User: The target is a DUF4132 domain-containing protein from Actinomycetes, possibly just one domain of it: MLVGSRDGFGLEFHLERDPELLCVDVHIGGLWVDARDNAFYPPLLVKKLKEELARYRAPIAAPAGFGSPVEALRLAEWARYGEAAPGVGDGTGEELARWVFLEWGECTDDVSVFAFPDGESVHLACRTWEGGGAAWGTVPRQEPTVVSVSRAEFVGTLERGLAVAEREWAVRLAALRAGRGEESATPGALSEGSTRVP

The starting design is a 76-residue minibinder: MDGRPLYKALEDFVRARSAGSPLVEQLFRNLEKAFEAYRSEYLGLSPRSRRRLSLAPSEIDVIGDLVEPTRAALRQ

How does it sit on the target?

Model: The structures and binding effects described here are all computed, not measured. The binder's first helix lays Tyr7, Leu10, Glu11 and Val14 across a patch that includes target Leu21, Tyr41 and Glu106, while its Arg15 and Arg17 form salt bridges with target Asp18 and Glu20. From the fourth helix, Ser58, Glu59 and Val62 meet the target helix carrying Leu44, Lys47 and Lys48.

User: What happens with asparagine in place of Leu53 and glycine in place of Leu55?

Model: Leu53, in a loop, has no lasting target contact, and Leu55 only grazes target Gly105. The pair gives a large predicted gain and becomes the baseline. The binder repositions, with backbone hydrogen bonds from Gly55 to target Lys48 and from Arg52 to target Arg80, which Asn53 brushes. Less bulk may let the backbone approach, though neither change can be credited alone.

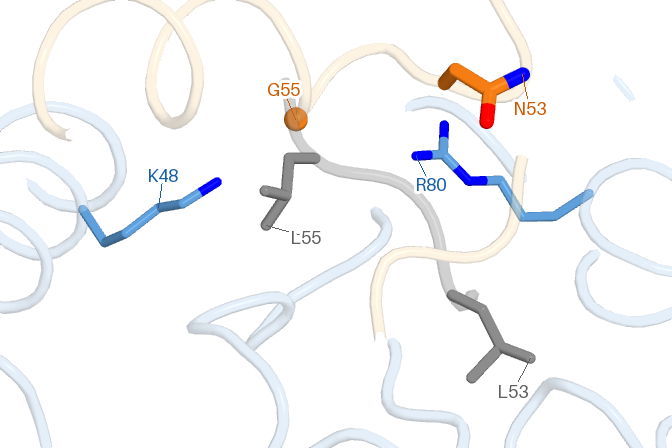
Asn53 and Gly55 appear with target Lys48 and Arg80, with old side chains gray, new ones orange and target residues blue. Only one of the repeated predictions is pictured each time, with dashes for its possible hydrogen bonds; a bond that most other predictions lack is treated as absent in the text.

User: And phenylalanine in place of Leu74?

Model: Leu74, late in the fourth helix, has no regular target partner. Predicted binding is about the same, so the baseline stays. The ring merely skims target Pro187, probably too lightly to matter.

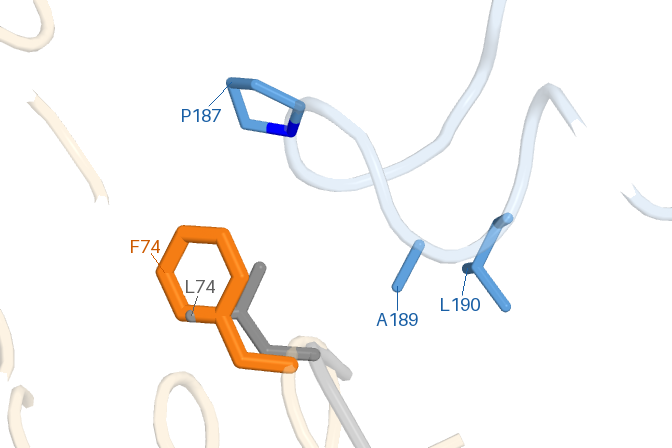
Phenylalanine replaces Leu74 near target Pro187, Ala189 and Leu190.

User: What about lysine in place of Val14?

Model: Val14 nestles among target Glu20, Leu21 and Tyr41. This change is expected to hurt badly. Lysine trades that packing for a hydrogen bond to target Tyr41, and the binder shifts, taking its Tyr7 off target Gly105 and Glu106. The spot seems to suit a compact, nonpolar side chain.

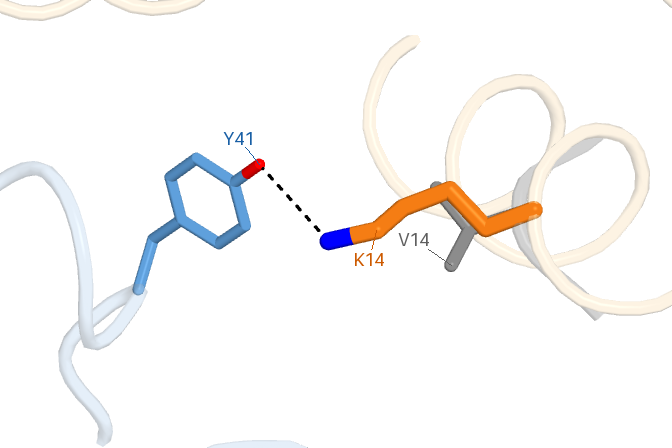
Lysine replaces Val14 beside target Tyr41.

User: Tyrosine in place of Leu10, with serine in place of Arg17?

Model: Leu10 rests on target Tyr41, and Arg17 pairs with target Glu20. The predicted loss is large, and the variant cannot be placed reliably. Crowding by tyrosine or removal of the salt bridge could be responsible.

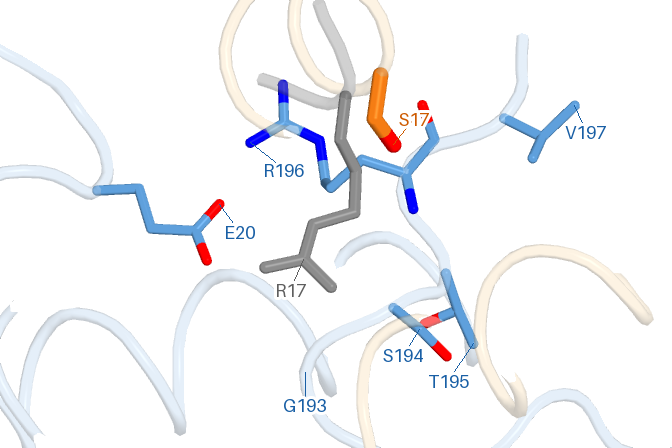
Serine replaces Arg17 near target Glu20, overlaid on the baseline's pose.

User: How about isoleucine in place of Leu10 and lysine in place of Arg17?

Model: The same contacts with target Tyr41 and Glu20 are involved. Again there is a large predicted loss. Ile10 still meets target Tyr41, but Lys17 touches target Glu20 without a salt bridge. The binder moves, separating its Val14 from target Tyr41 and breaking Arg15's bridge to target Asp18. Exact shape and reach may matter here.

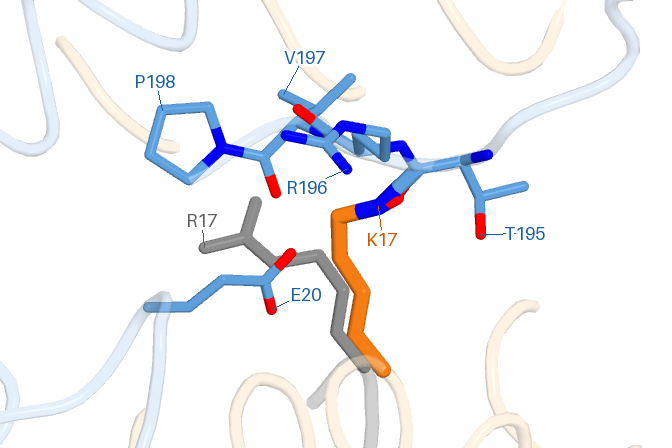
Lysine replaces Arg17 beside target Glu20.

User: What does glutamate in place of Arg4 do?

Model: Arg4, early in the first helix, lightly contacts target Asp109, Gly133 and Ala134 in the baseline. Glutamate is expected to hurt greatly, and no dependable placement emerges. Such faint contacts explain little, but this acidic part of the target may repel a negative charge.

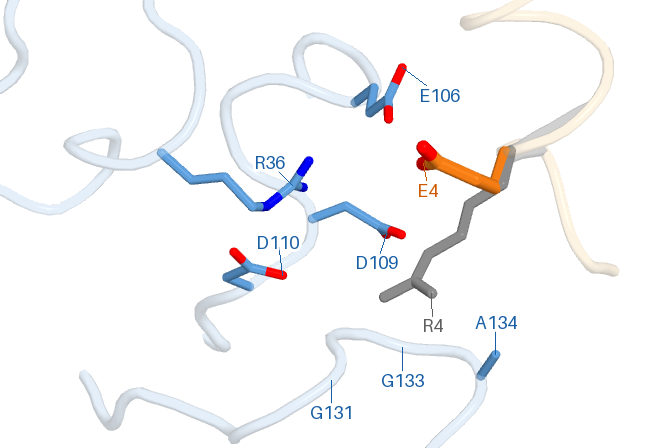
Glutamate replaces Arg4 near target Glu106, Asp109 and Asp110, overlaid on the baseline's pose.

User: And threonine in place of Arg4, plus serine in place of Tyr7?

Model: Arg4 sits at the interface's edge, while Tyr7 lies against target Gly105 and Glu106. Together the changes bring a large predicted loss and leave the binder's position uncertain. Losing the ring's surface, the positive charge or both could explain it.

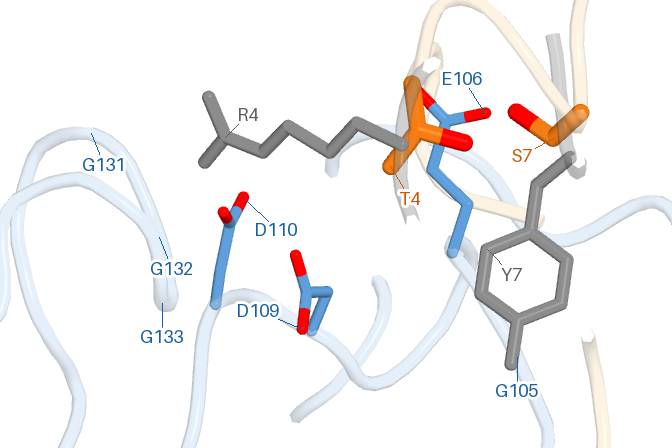
Thr4 and Ser7 are overlaid on the baseline's pose near target Gly105, Glu106 and Asp109.

User: Tyrosine in place of Ser54 and tryptophan in place of Gly55?

Model: At the start of the fourth helix, Ser54 hydrogen-bonds to target Arg80, and Gly55's backbone to target Lys48. This variant is expected to hurt. In a shifted pose, Tyr54 grazes target Arg55 and Trp55 leans on target Arg80. Both hydrogen bonds are gone, perhaps because the rings prevent a close approach.

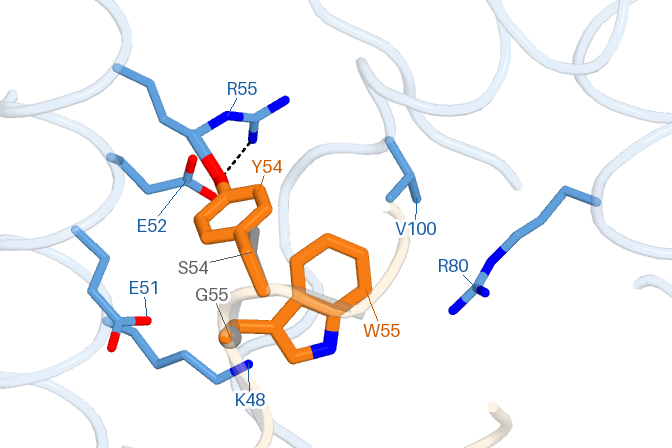
Tyr54 and Trp55 are shown with target Lys48, Arg55 and Arg80.

User: What about isoleucine in place of Leu10 by itself?

Model: Leu10's partner is target Tyr41. The result is a large predicted loss, with no trustworthy pose. Isoleucine branches closer to the backbone, which may suit the helix or the packing less well. This change could thus account for the earlier loss alongside Lys17.

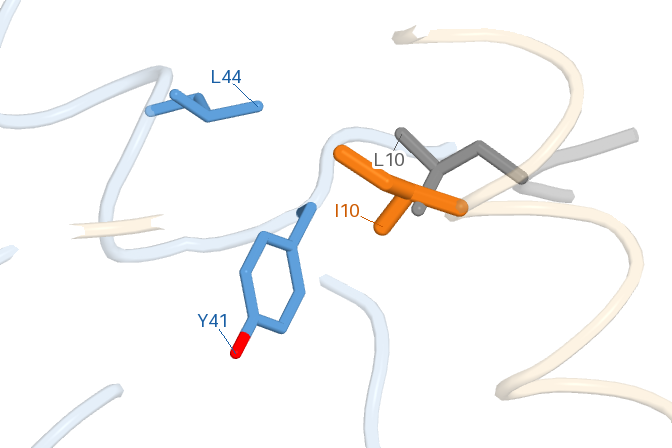
Isoleucine replaces Leu10 near target Tyr41 and Leu44.

User: And lysine in place of Glu11?

Model: Glu11 lies against target Leu21, close to the target's similarly charged Asp37 and Glu106. Lysine is expected to help greatly and joins the baseline. It keeps the packing, forms a salt bridge with target Asp37 and hydrogen-bonds to the backbone of target Ala39. Turning repulsion into attraction is the likely reason, even though binder Glu59 loses a bridge to target Lys48.

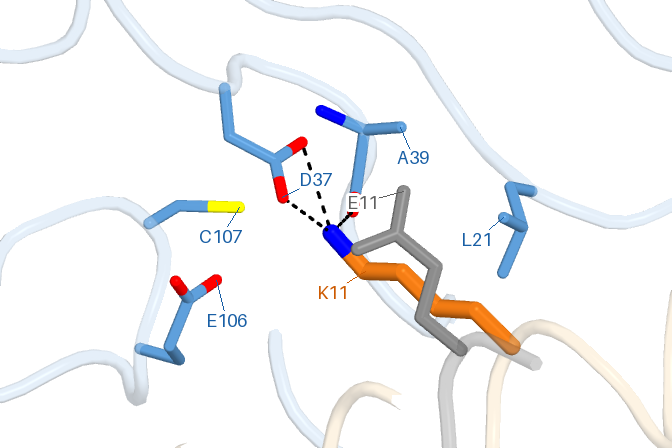
Lysine replaces Glu11 among target Leu21, Asp37, Ala39 and Glu106.

User: Asparagine in place of Val14, with histidine in place of Ser18?

Model: Val14 contacts target Glu20, Leu21 and Tyr41, while Ser18 touches target Pro19 and hydrogen-bonds to target Glu20. This is a predicted loss. The binder shifts, and although His18 keeps serine's contacts, Asn14 scarcely reaches valine's partners. That suggests weaker packing at position 14, without isolating it.

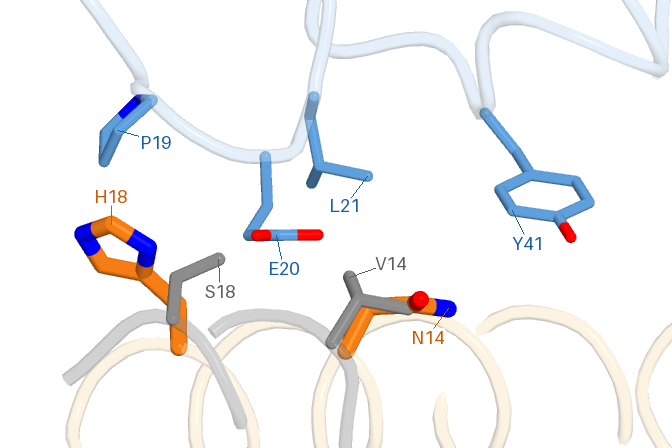
Asn14 and His18 appear with target Pro19, Glu20, Leu21 and Tyr41.

User: How does glutamate in place of Asp61 fare?

Model: Asp61, on the fourth helix, makes no consistent target contact. No real difference is predicted, and the baseline stands. The longer side chain reaches target Lys47 for a salt bridge, whose benefit may be offset by the cost of shedding water.

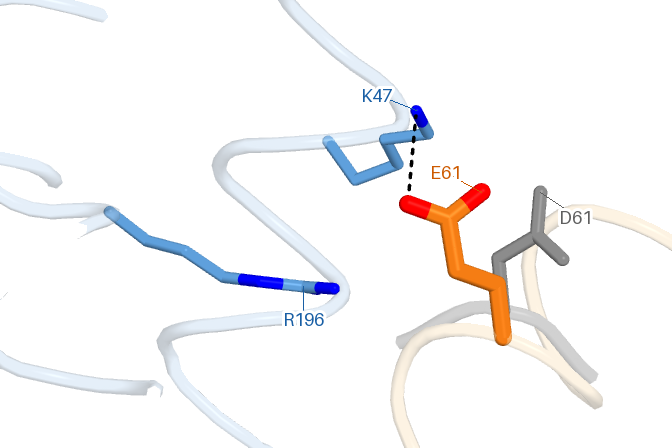
Glutamate replaces Asp61 near target Lys47 and Arg196.

User: Tyrosine in place of Val14 and glutamine in place of Gly55?

Model: Val14 sits against target Glu20, Leu21 and Tyr41, and Gly55's backbone bonds to target Lys48. The combination is expected to hurt. Yet both positions keep those partners, and Gln55 adds a hydrogen bond to target Arg80 and packing against target Glu103. The contacts do not explain the loss.

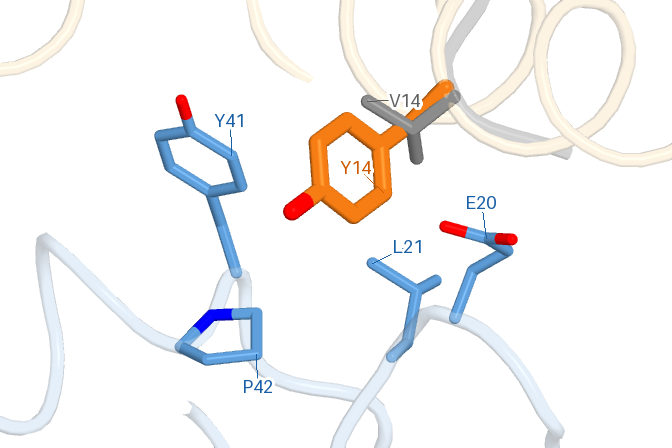
Tyrosine replaces Val14 among target Glu20, Leu21, Tyr41 and Pro42.

User: What about proline in place of Asp65 and alanine in place of Thr70?

Model: Neither fourth-helix residue steadily engages the target. The variant shows a predicted loss. The replacements make no lasting contact either, so the cause may be indirect, such as proline disrupting the helix.

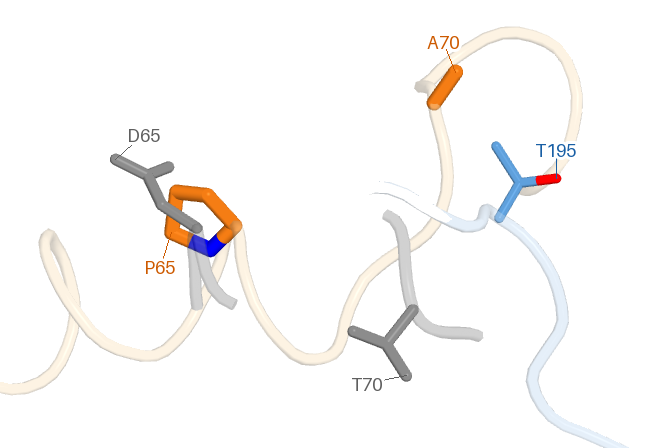
Pro65 and Ala70 are shown with target Thr195.

User: And glutamate in place of Arg51?

Model: Arg51, in the third helix, hydrogen-bonds to target Arg80 through its backbone. The change is predicted to be neutral and is not kept. Glutamate makes the same bond, which probably explains why reversing the charge matters so little.

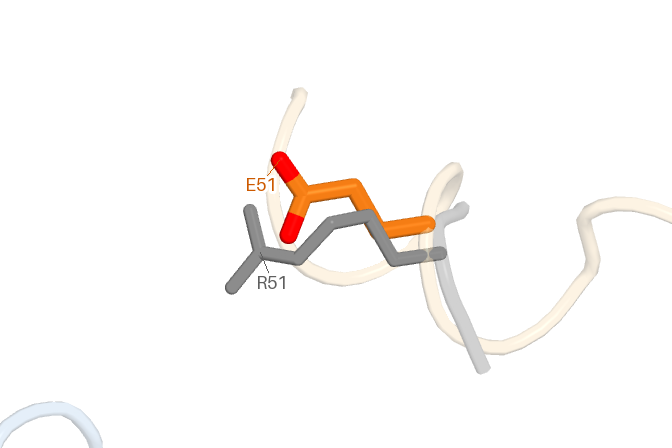
Glutamate replaces Arg51, with no target residue near enough to draw.

User: Glutamate in place of Ser49 and alanine in place of Ser54?

Model: Ser49, in the third helix, has no stable target partner, while Ser54 hydrogen-bonds to target Arg80. Predicted binding hardly moves, so the baseline holds. Ala54 only brushes that arginine, and binder Arg52 loses contacts with it too, suggesting these interactions are dispensable.

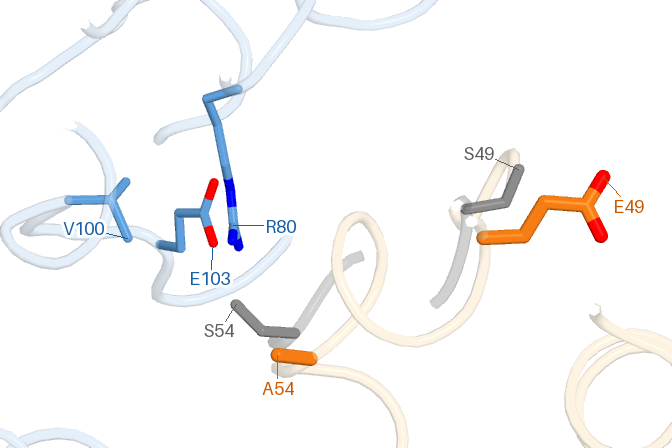
Glu49 and Ala54 appear with target Arg80, Val100 and Glu103.

User: Which design comes out best, and what does this target want?

Model: The best carries Asn53, Gly55 and Lys11, a large predicted gain over the start with a confidently modelled interface: MDGRPLYKALKDFVRARSAGSPLVEQLFRNLEKAFEAYRSEYLGLSPRSRRRNSGAPSEIDVIGDLVEPTRAALRQ

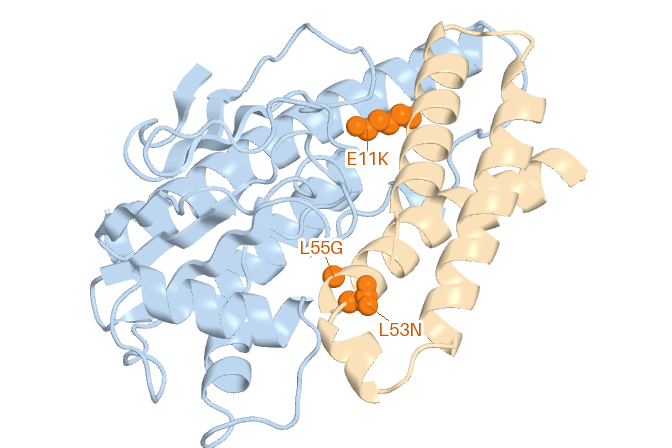
The whole complex shows the target in pale blue and the binder in pale orange, with changed side chains as orange spheres.

The predictions favor a closely fitted first helix, with leucine at position 10 against target Tyr41, compact valine at 14 between target Leu21 and Tyr41, and positive lysine at 11 facing target Asp37. They also favor keeping Arg4 near the acidic loops, along with aromatic Tyr7 and long, positive Arg17, although the evidence for those last two comes only from paired changes.

On the fourth helix, they favor glycine at 55, its backbone close to target Lys48, together with asparagine at 53 in the preceding loop. Binder Ser58, Glu59 and Val62 complete the modelled contact, while positions 49, 51, 54, 61 and 74 tolerate some variation.

They disfavor negative charge at binder positions 4 and 11, isoleucine at 10, lysine at 14, paired bulky rings at 54 and 55, and probably proline at 65.